# Questions at the Interface of a Bacterial Cyclopropane Synthase and a Nanobody

The target is cyclopropane-fatty-acyl-phospholipid synthase, from bacteria, and the binder is a nanobody; residues are numbered sequentially along each chain.

Target sequence: MGVDYQKITEEILELAGMKINGSAPWDIQVHNKEFFKRVISEGELGIGESYVDGWWDAEKIESIYR

Starting nanobody: QVQLQESGGGLVQAGGSLRLTCALSERTDSTLVLGWFRQPPGKEREFVASLIVIFGLIHYTDSVKGRFTISRDNAENTLYLQMNSLKTEDTAVYYCAALVLLDRRTGEVKKYWGQGTQVTVSS

Every structure and every binding outcome here is computed from predicted models, and nothing has been measured in a laboratory.

## CDR3 and the helix around E11

Does L99R, in the binder's CDR3, cost us anything in binding to the target?

Result: Yes, predicted binding is lost, and by a large margin, so the starting design remains the best design so far. In that design, binder L99 rests against the target's E11 and I12. With R99, the model no longer places the binder with any confidence, so there are no new contacts to read. One plausible reason is that arginine gives up leucine's greasy contact with I12, and nothing in the model shows its charge being put to use.

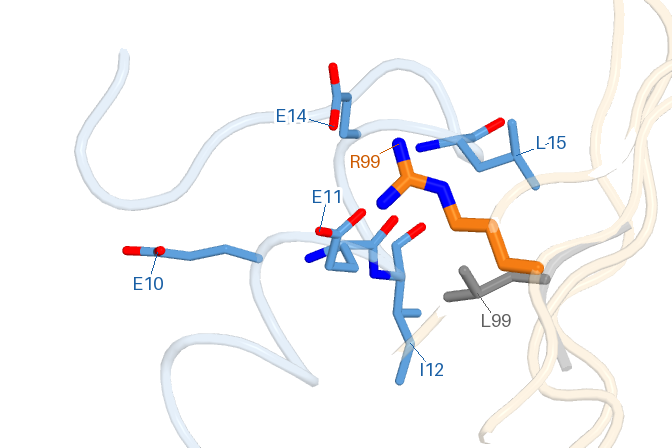
Close-up of L99R, laid onto the earlier design's pose, with the old side chain in gray, the new one in orange and target residues including E11, I12 and L15 in blue. The close-ups each come from a single predicted structure, whose polar contacts are dashed; the discussion ignores those that don't recur across predictions.

Does the R104T variant, also changed in CDR3, bind the target less well than the best design so far?

Result: No, it is predicted to bind better, and R104T is carried forward. The contacts don't explain the gain. Binder R104 only grazes the target's V3, and T104 does the same. The mutation swaps a long, positively charged side chain for a small, neutral, polar one at the rim of the interface. Losing an unpaired charge may help, but the model shows no new partner that would confirm it.

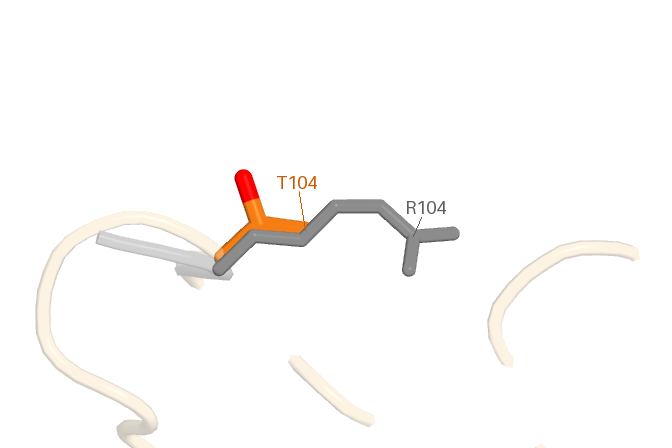
Close-up of R104T, where no target residue lies close enough to be drawn.

What verdict would you give L99R for binding the target, now that it is made alongside R104T?

Result: Unfavourable; predicted binding goes down sharply, and the mutation is not kept. Binder L99 still leans on the target's E11 and I12 before the change, and once again the variant yields no pose to trust. The inference is the same as before: a charged side chain loses the greasy contact with I12. T104 in the background does not alter that.

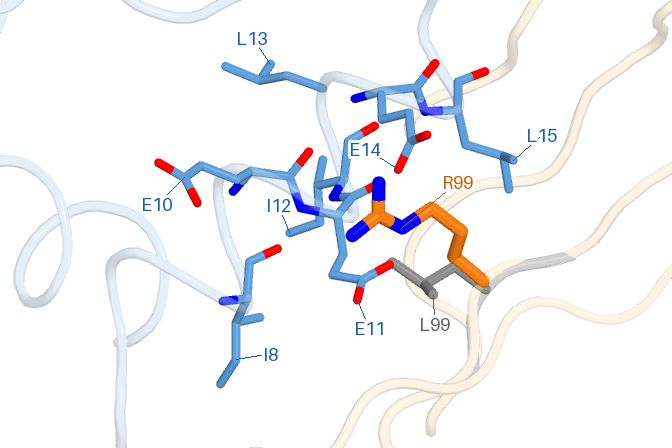
Close-up of L99R, laid onto the earlier design's pose, with target residues including E11, I12, E14 and L15.

## CDR2 against the far helix, and CDR3 again

Classify the L57M variant, changed in the binder's CDR2, as affinity-enhancing, affinity-reducing, or neutral toward the target.

Result: Affinity-enhancing, by prediction, and L57M joins R104T in the best design so far. Binder L57 sits against the target's I64. M57 makes lighter contacts, but spreads them over I47, E62 and I64. Elsewhere, the binder's K65 forms a salt bridge with the target's E62. That pairing of opposite charges may account for part of the gain, since M57 itself touches the target only lightly.

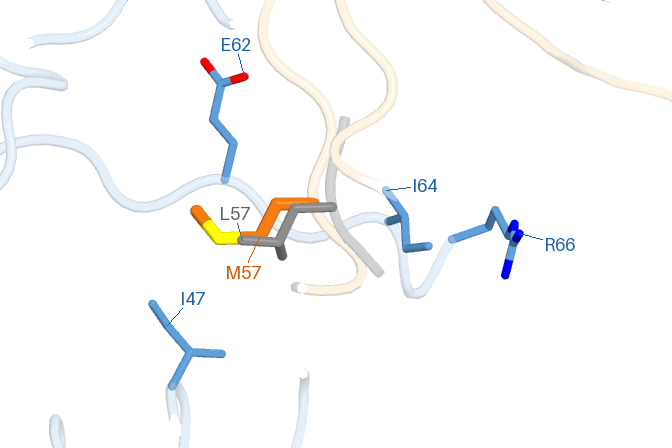
Close-up of L57M, with the target's I47, E62, I64 and R66.

Will the target be bound less tightly after L99R, this time with R104T and L57M both in place?

Result: Yes, far less tightly, according to the prediction, and L99 stays. Leucine's contacts with the target's E11 and I12 are again replaced by a model without a dependable pose. The new CDR2 residue has not made arginine acceptable here. As before, the loss of a greasy side chain beside I12 is a likely contributor, though a missing pose cannot prove it.

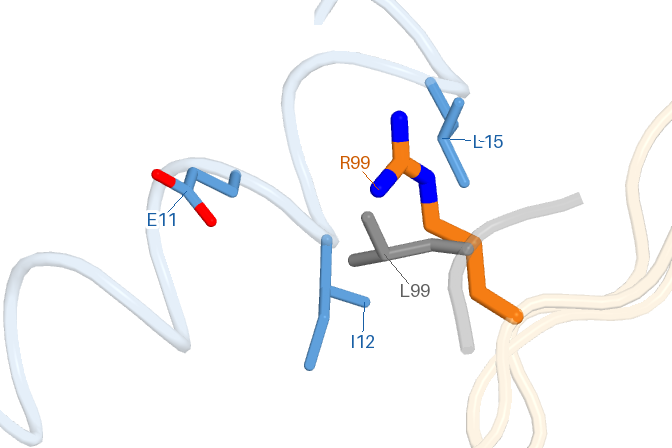
Close-up of L99R, with the target's E11, I12 and L15.

Does I54L, in CDR2, sacrifice binding strength?

Result: Yes, some predicted strength is sacrificed, and I54 is retained. Binder I54 nestles against the target's I12 and I40, while its backbone hydrogen-bonds with the backbone of E44. L54 keeps the backbone pairing and the contact with I40, but exchanges I12 for G43. Leucine is the same size as isoleucine but differently branched, so the likely problem is shape: it no longer reaches a greasy partner.

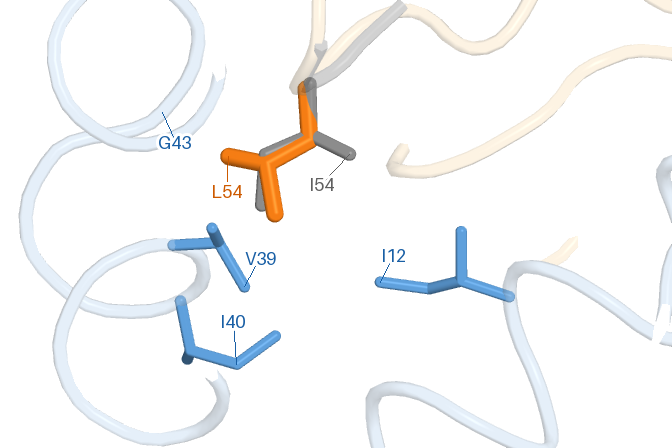
Close-up of I54L, with the target's I12, V39, I40 and G43.

Does I58L, a little further along CDR2, cost us anything in binding to the target?

Result: No cost; predicted binding holds, but with no gain the best design so far is unchanged. Binder I58 lies against the target's I64, whereas L58 turns to R66. Around it, M57 settles more firmly on I47 and I64, while the binder's K65 loses its salt bridge with E62. These gains and losses may simply offset one another, as the two side chains are alike in size and greasiness.

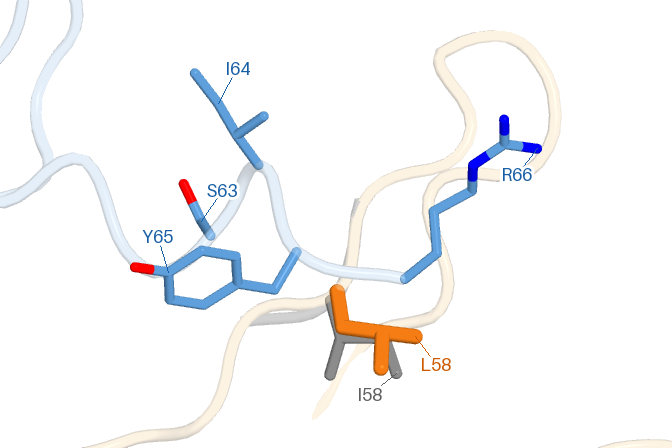
Close-up of I58L, with the target's S63, I64, Y65 and R66.

## CDR1, and CDR3 near V3 and I8

Does the L32V variant, changed in CDR1, bind the target less well than the best design so far?

Result: Yes, far less well in the prediction, and L32 is kept. Both binder L32 and its replacement V32 rest against the target's I12, so the listed contacts alone don't explain so large a drop. Valine is smaller than leucine, and it may fill the space beside I12 less completely.

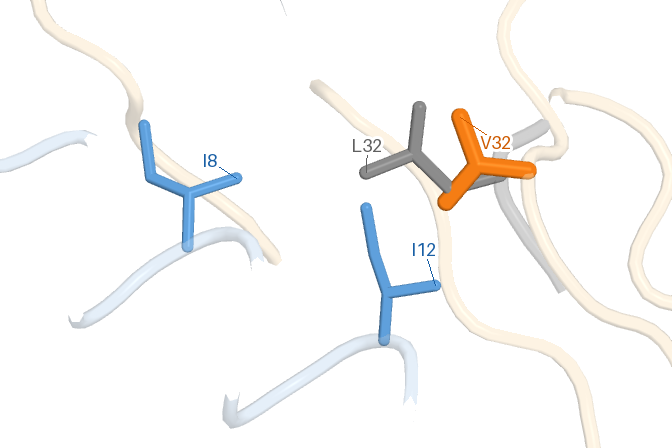
Close-up of L32V, with the target's I8 and I12.

What verdict would you give G107F, in CDR3, for binding the target?

Result: Neutral; predicted binding is flat, and G107 stays. Glycine, with no side chain, only brushes the target's V3 and I8. F107 presses against both and also reaches I40. Elsewhere, M57 gains contacts with I47 and I64, but the binder's K65 gives up its salt bridge with E62. The added greasy surface suits these target residues, yet the lost charge pair may cancel its benefit.

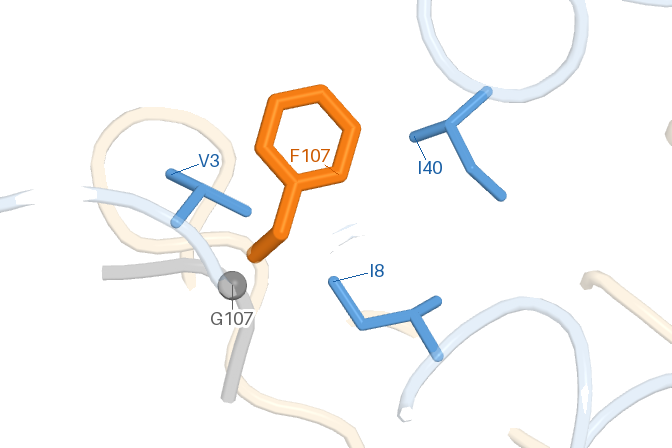
Close-up of G107F, with the target's V3, I8 and I40.

Classify the V109T variant, also in CDR3, as affinity-enhancing, affinity-reducing, or neutral toward the target.

Result: Affinity-enhancing, as modelled, and V109T is carried forward with R104T and L57M. Binder V109 has only light contact with the target's I8 and E11. T109 sits more firmly against I8 and makes a hydrogen bond to E11, while M57 gains a contact with I47. The likely reason is polarity: threonine is close to valine in size but can hydrogen-bond with an acidic neighbour.

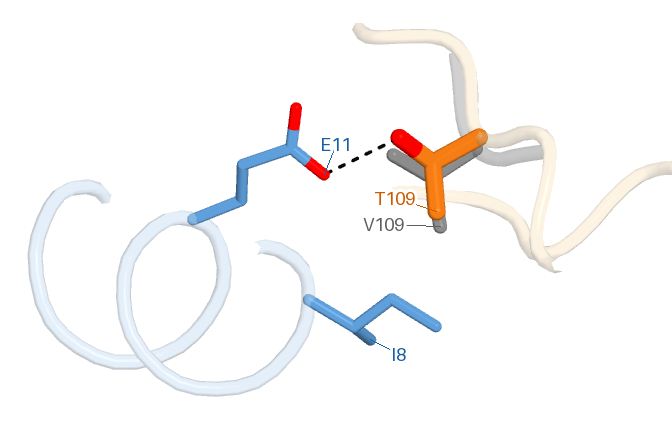
Close-up of V109T, with the target's I8 and E11.

Will the target be bound less tightly after G107D?

Result: Yes, less tightly, the model predicts, and G107 is kept. The glycine's faint touch on the target's V3 and I8 becomes closer contact from D107, but T109 loses its own hold on I8. An acidic side chain is poorly matched to two greasy residues, which probably explains why D107 does worse than the phenylalanine tried at this position.

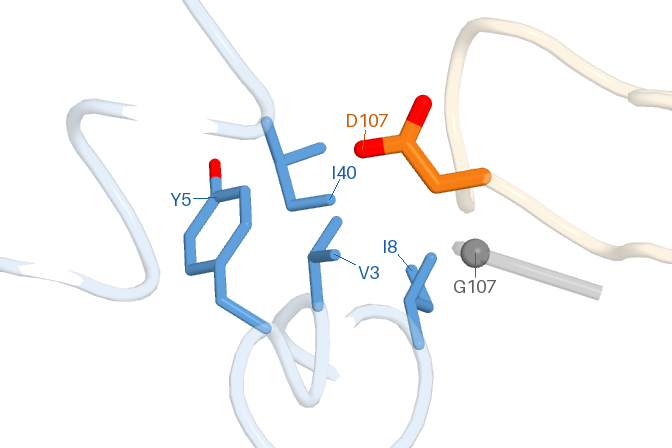
Close-up of G107D, with the target's V3, Y5, I8 and I40.

## CDR2 across the target's loops, and CDR3 beside L15

Does H59W, in CDR2, sacrifice binding strength?

Result: Yes, a great deal of predicted strength is sacrificed, and H59 remains. The binder's H59 side chain hydrogen-bonds to the backbone of the target's A16 and lies against M18, W26 and I64. W59 keeps that bond and touches A16, W26, S63 and I64, but not M18. Nearby, I58 loses R66, D62 loses W26 and A97 loses L15, although F47 gains L15. Tryptophan's bulk probably disturbs these neighbours.

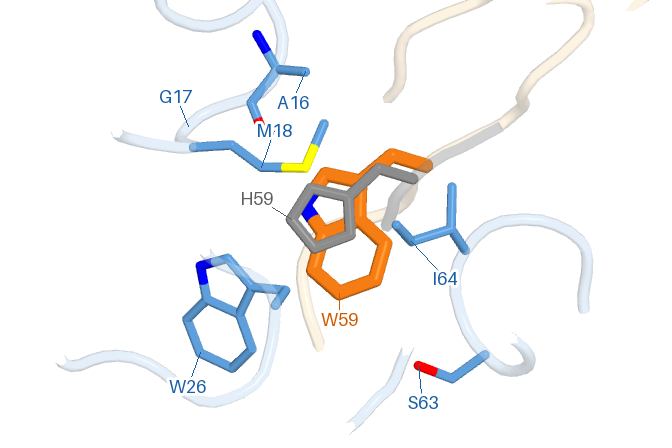
Close-up of H59W, with the target's A16, G17, M18, W26, S63 and I64.

Does G56F, a few residues earlier in CDR2, cost us anything in binding to the target?

Result: Yes, some predicted binding is lost, and G56 stays. The backbone of binder G56 hydrogen-bonds to the target's R66. In the variant that bond is gone, and F56 lies against E44 instead. A large aromatic side chain gains little from a charged acidic one, so the exchange is probably a poor one.

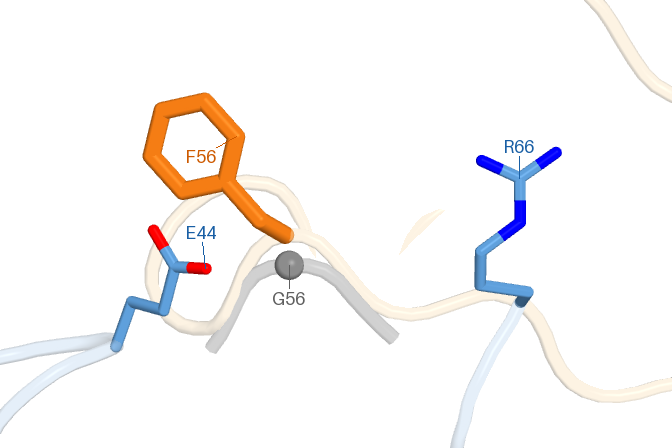
Close-up of G56F, with the target's E44 and R66.

Does the A98V variant, changed in CDR3, bind the target less well than the best design so far?

Result: No, just as well, by prediction, and A98 is left in place. Binder A98 makes slight contact with the target's L15, and so does V98. Valine is only modestly larger and equally greasy, which fits the unchanged outcome.

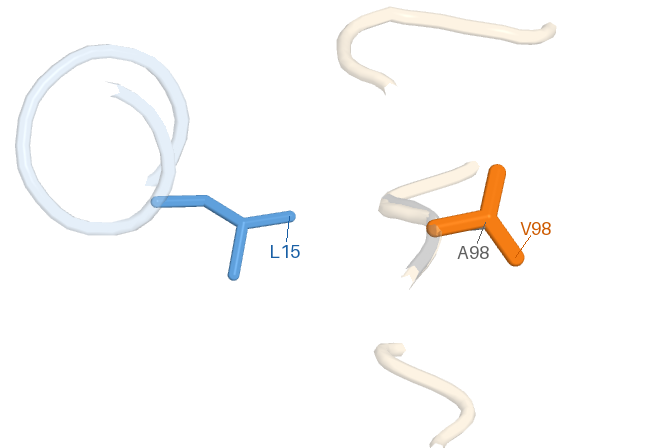
Close-up of A98V, with the target's L15.

What verdict would you give M57Y, at the CDR2 position that now holds methionine?

Result: Unfavourable; predicted binding goes down steeply, and M57 is retained. Binder M57 lies against the target's I47 and I64. Y57 keeps I64 and adds S63 and Y65, but leaves I47. Tyrosine is bulkier and more polar than methionine, so it is probably a poorer match for the greasy I47.

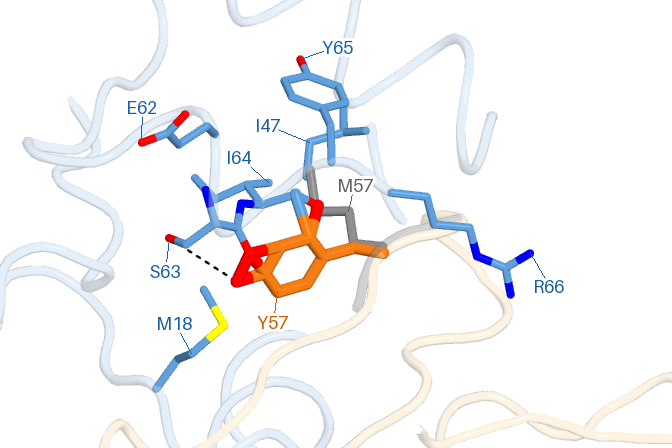
Close-up of M57Y, with target residues including I47, S63, I64 and Y65.

Classify L99R as affinity-enhancing, affinity-reducing, or neutral toward the target, now that R104T, L57M and V109T are all present.

Result: Affinity-enhancing, in this prediction, and L99R is carried forward. L99 had touched the target's E11 and I12. R99 now forms salt bridges with E11 and E14, and its side chain also hydrogen-bonds to the backbone of E11. D62 loses W26 and T109 loses I8, yet the opposite charges probably outweigh this. V109T is the only difference from the background of the previous L99R attempt, so T109 may help, but the contacts don't show how.

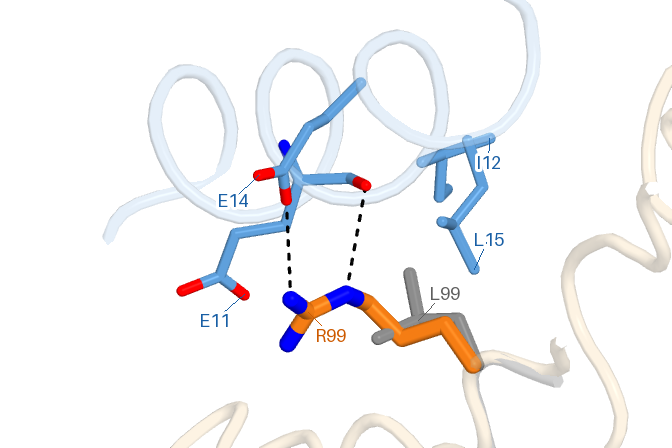
Close-up of L99R, with the target's E11, I12, E14 and L15.

Will the target be bound less tightly after I58P, in CDR2?

Result: Yes, far less tightly, the prediction says, and I58 stays. Binder I58 has light contact with the target's S63, I64 and Y65, and the proline variant gives no reliable pose to compare. Proline is smaller and far more rigid than isoleucine, which may not suit this stretch of the loop.

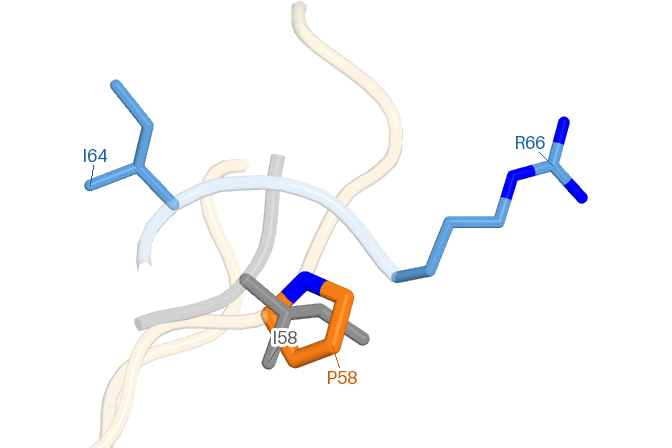
Close-up of I58P, laid onto the earlier design's pose, with the target's I64 and R66.

The best design overall carries L57M/L99R/R104T/V109T and is predicted to bind far better than the starting one.

Final nanobody: QVQLQESGGGLVQAGGSLRLTCALSERTDSTLVLGWFRQPPGKEREFVASLIVIFGMIHYTDSVKGRFTISRDNAENTLYLQMNSLKTEDTAVYYCAARVLLDTRTGETKKYWGQGTQVTVSS

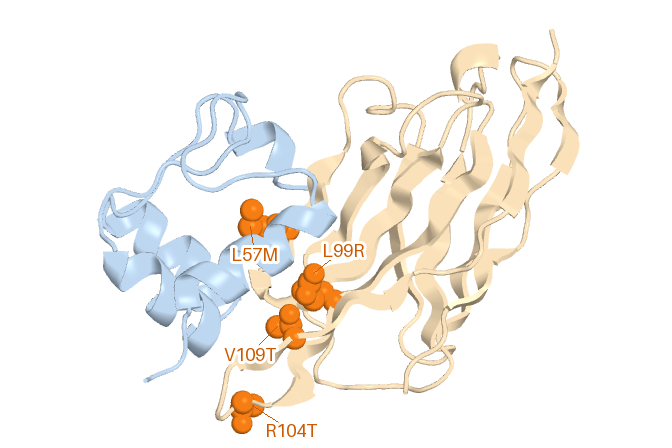
The whole final complex, with the target in pale blue, the binder in pale orange and the side chains that differ from the start as orange spheres.

## What this target wants from a binder

The predictions favor a greasy core against the target's I12, L15 and A16. Binder L32, V33, F37, I52, A97 and W113 supply it; of these only L32 was tested, and shortening it to valine is costly. I54 is favored over leucine, and M57 over leucine or tyrosine.

Beside that core, the acidic E11 and E14 favor polar or positively charged partners: T109, K111 and R99. Arginine at 99 carries a caution, because it fails in three earlier backgrounds and succeeds only once V109T is present.

At the edges, position 59 favors histidine over bulky tryptophan, and 56 favors glycine over phenylalanine. Position 58 accepts isoleucine or leucine but not proline. Position 107 tolerates phenylalanine but not an acidic side chain beside V3 and I8, and 98 accepts alanine or valine. Threonine is favored over arginine at 104, for reasons the contacts leave open.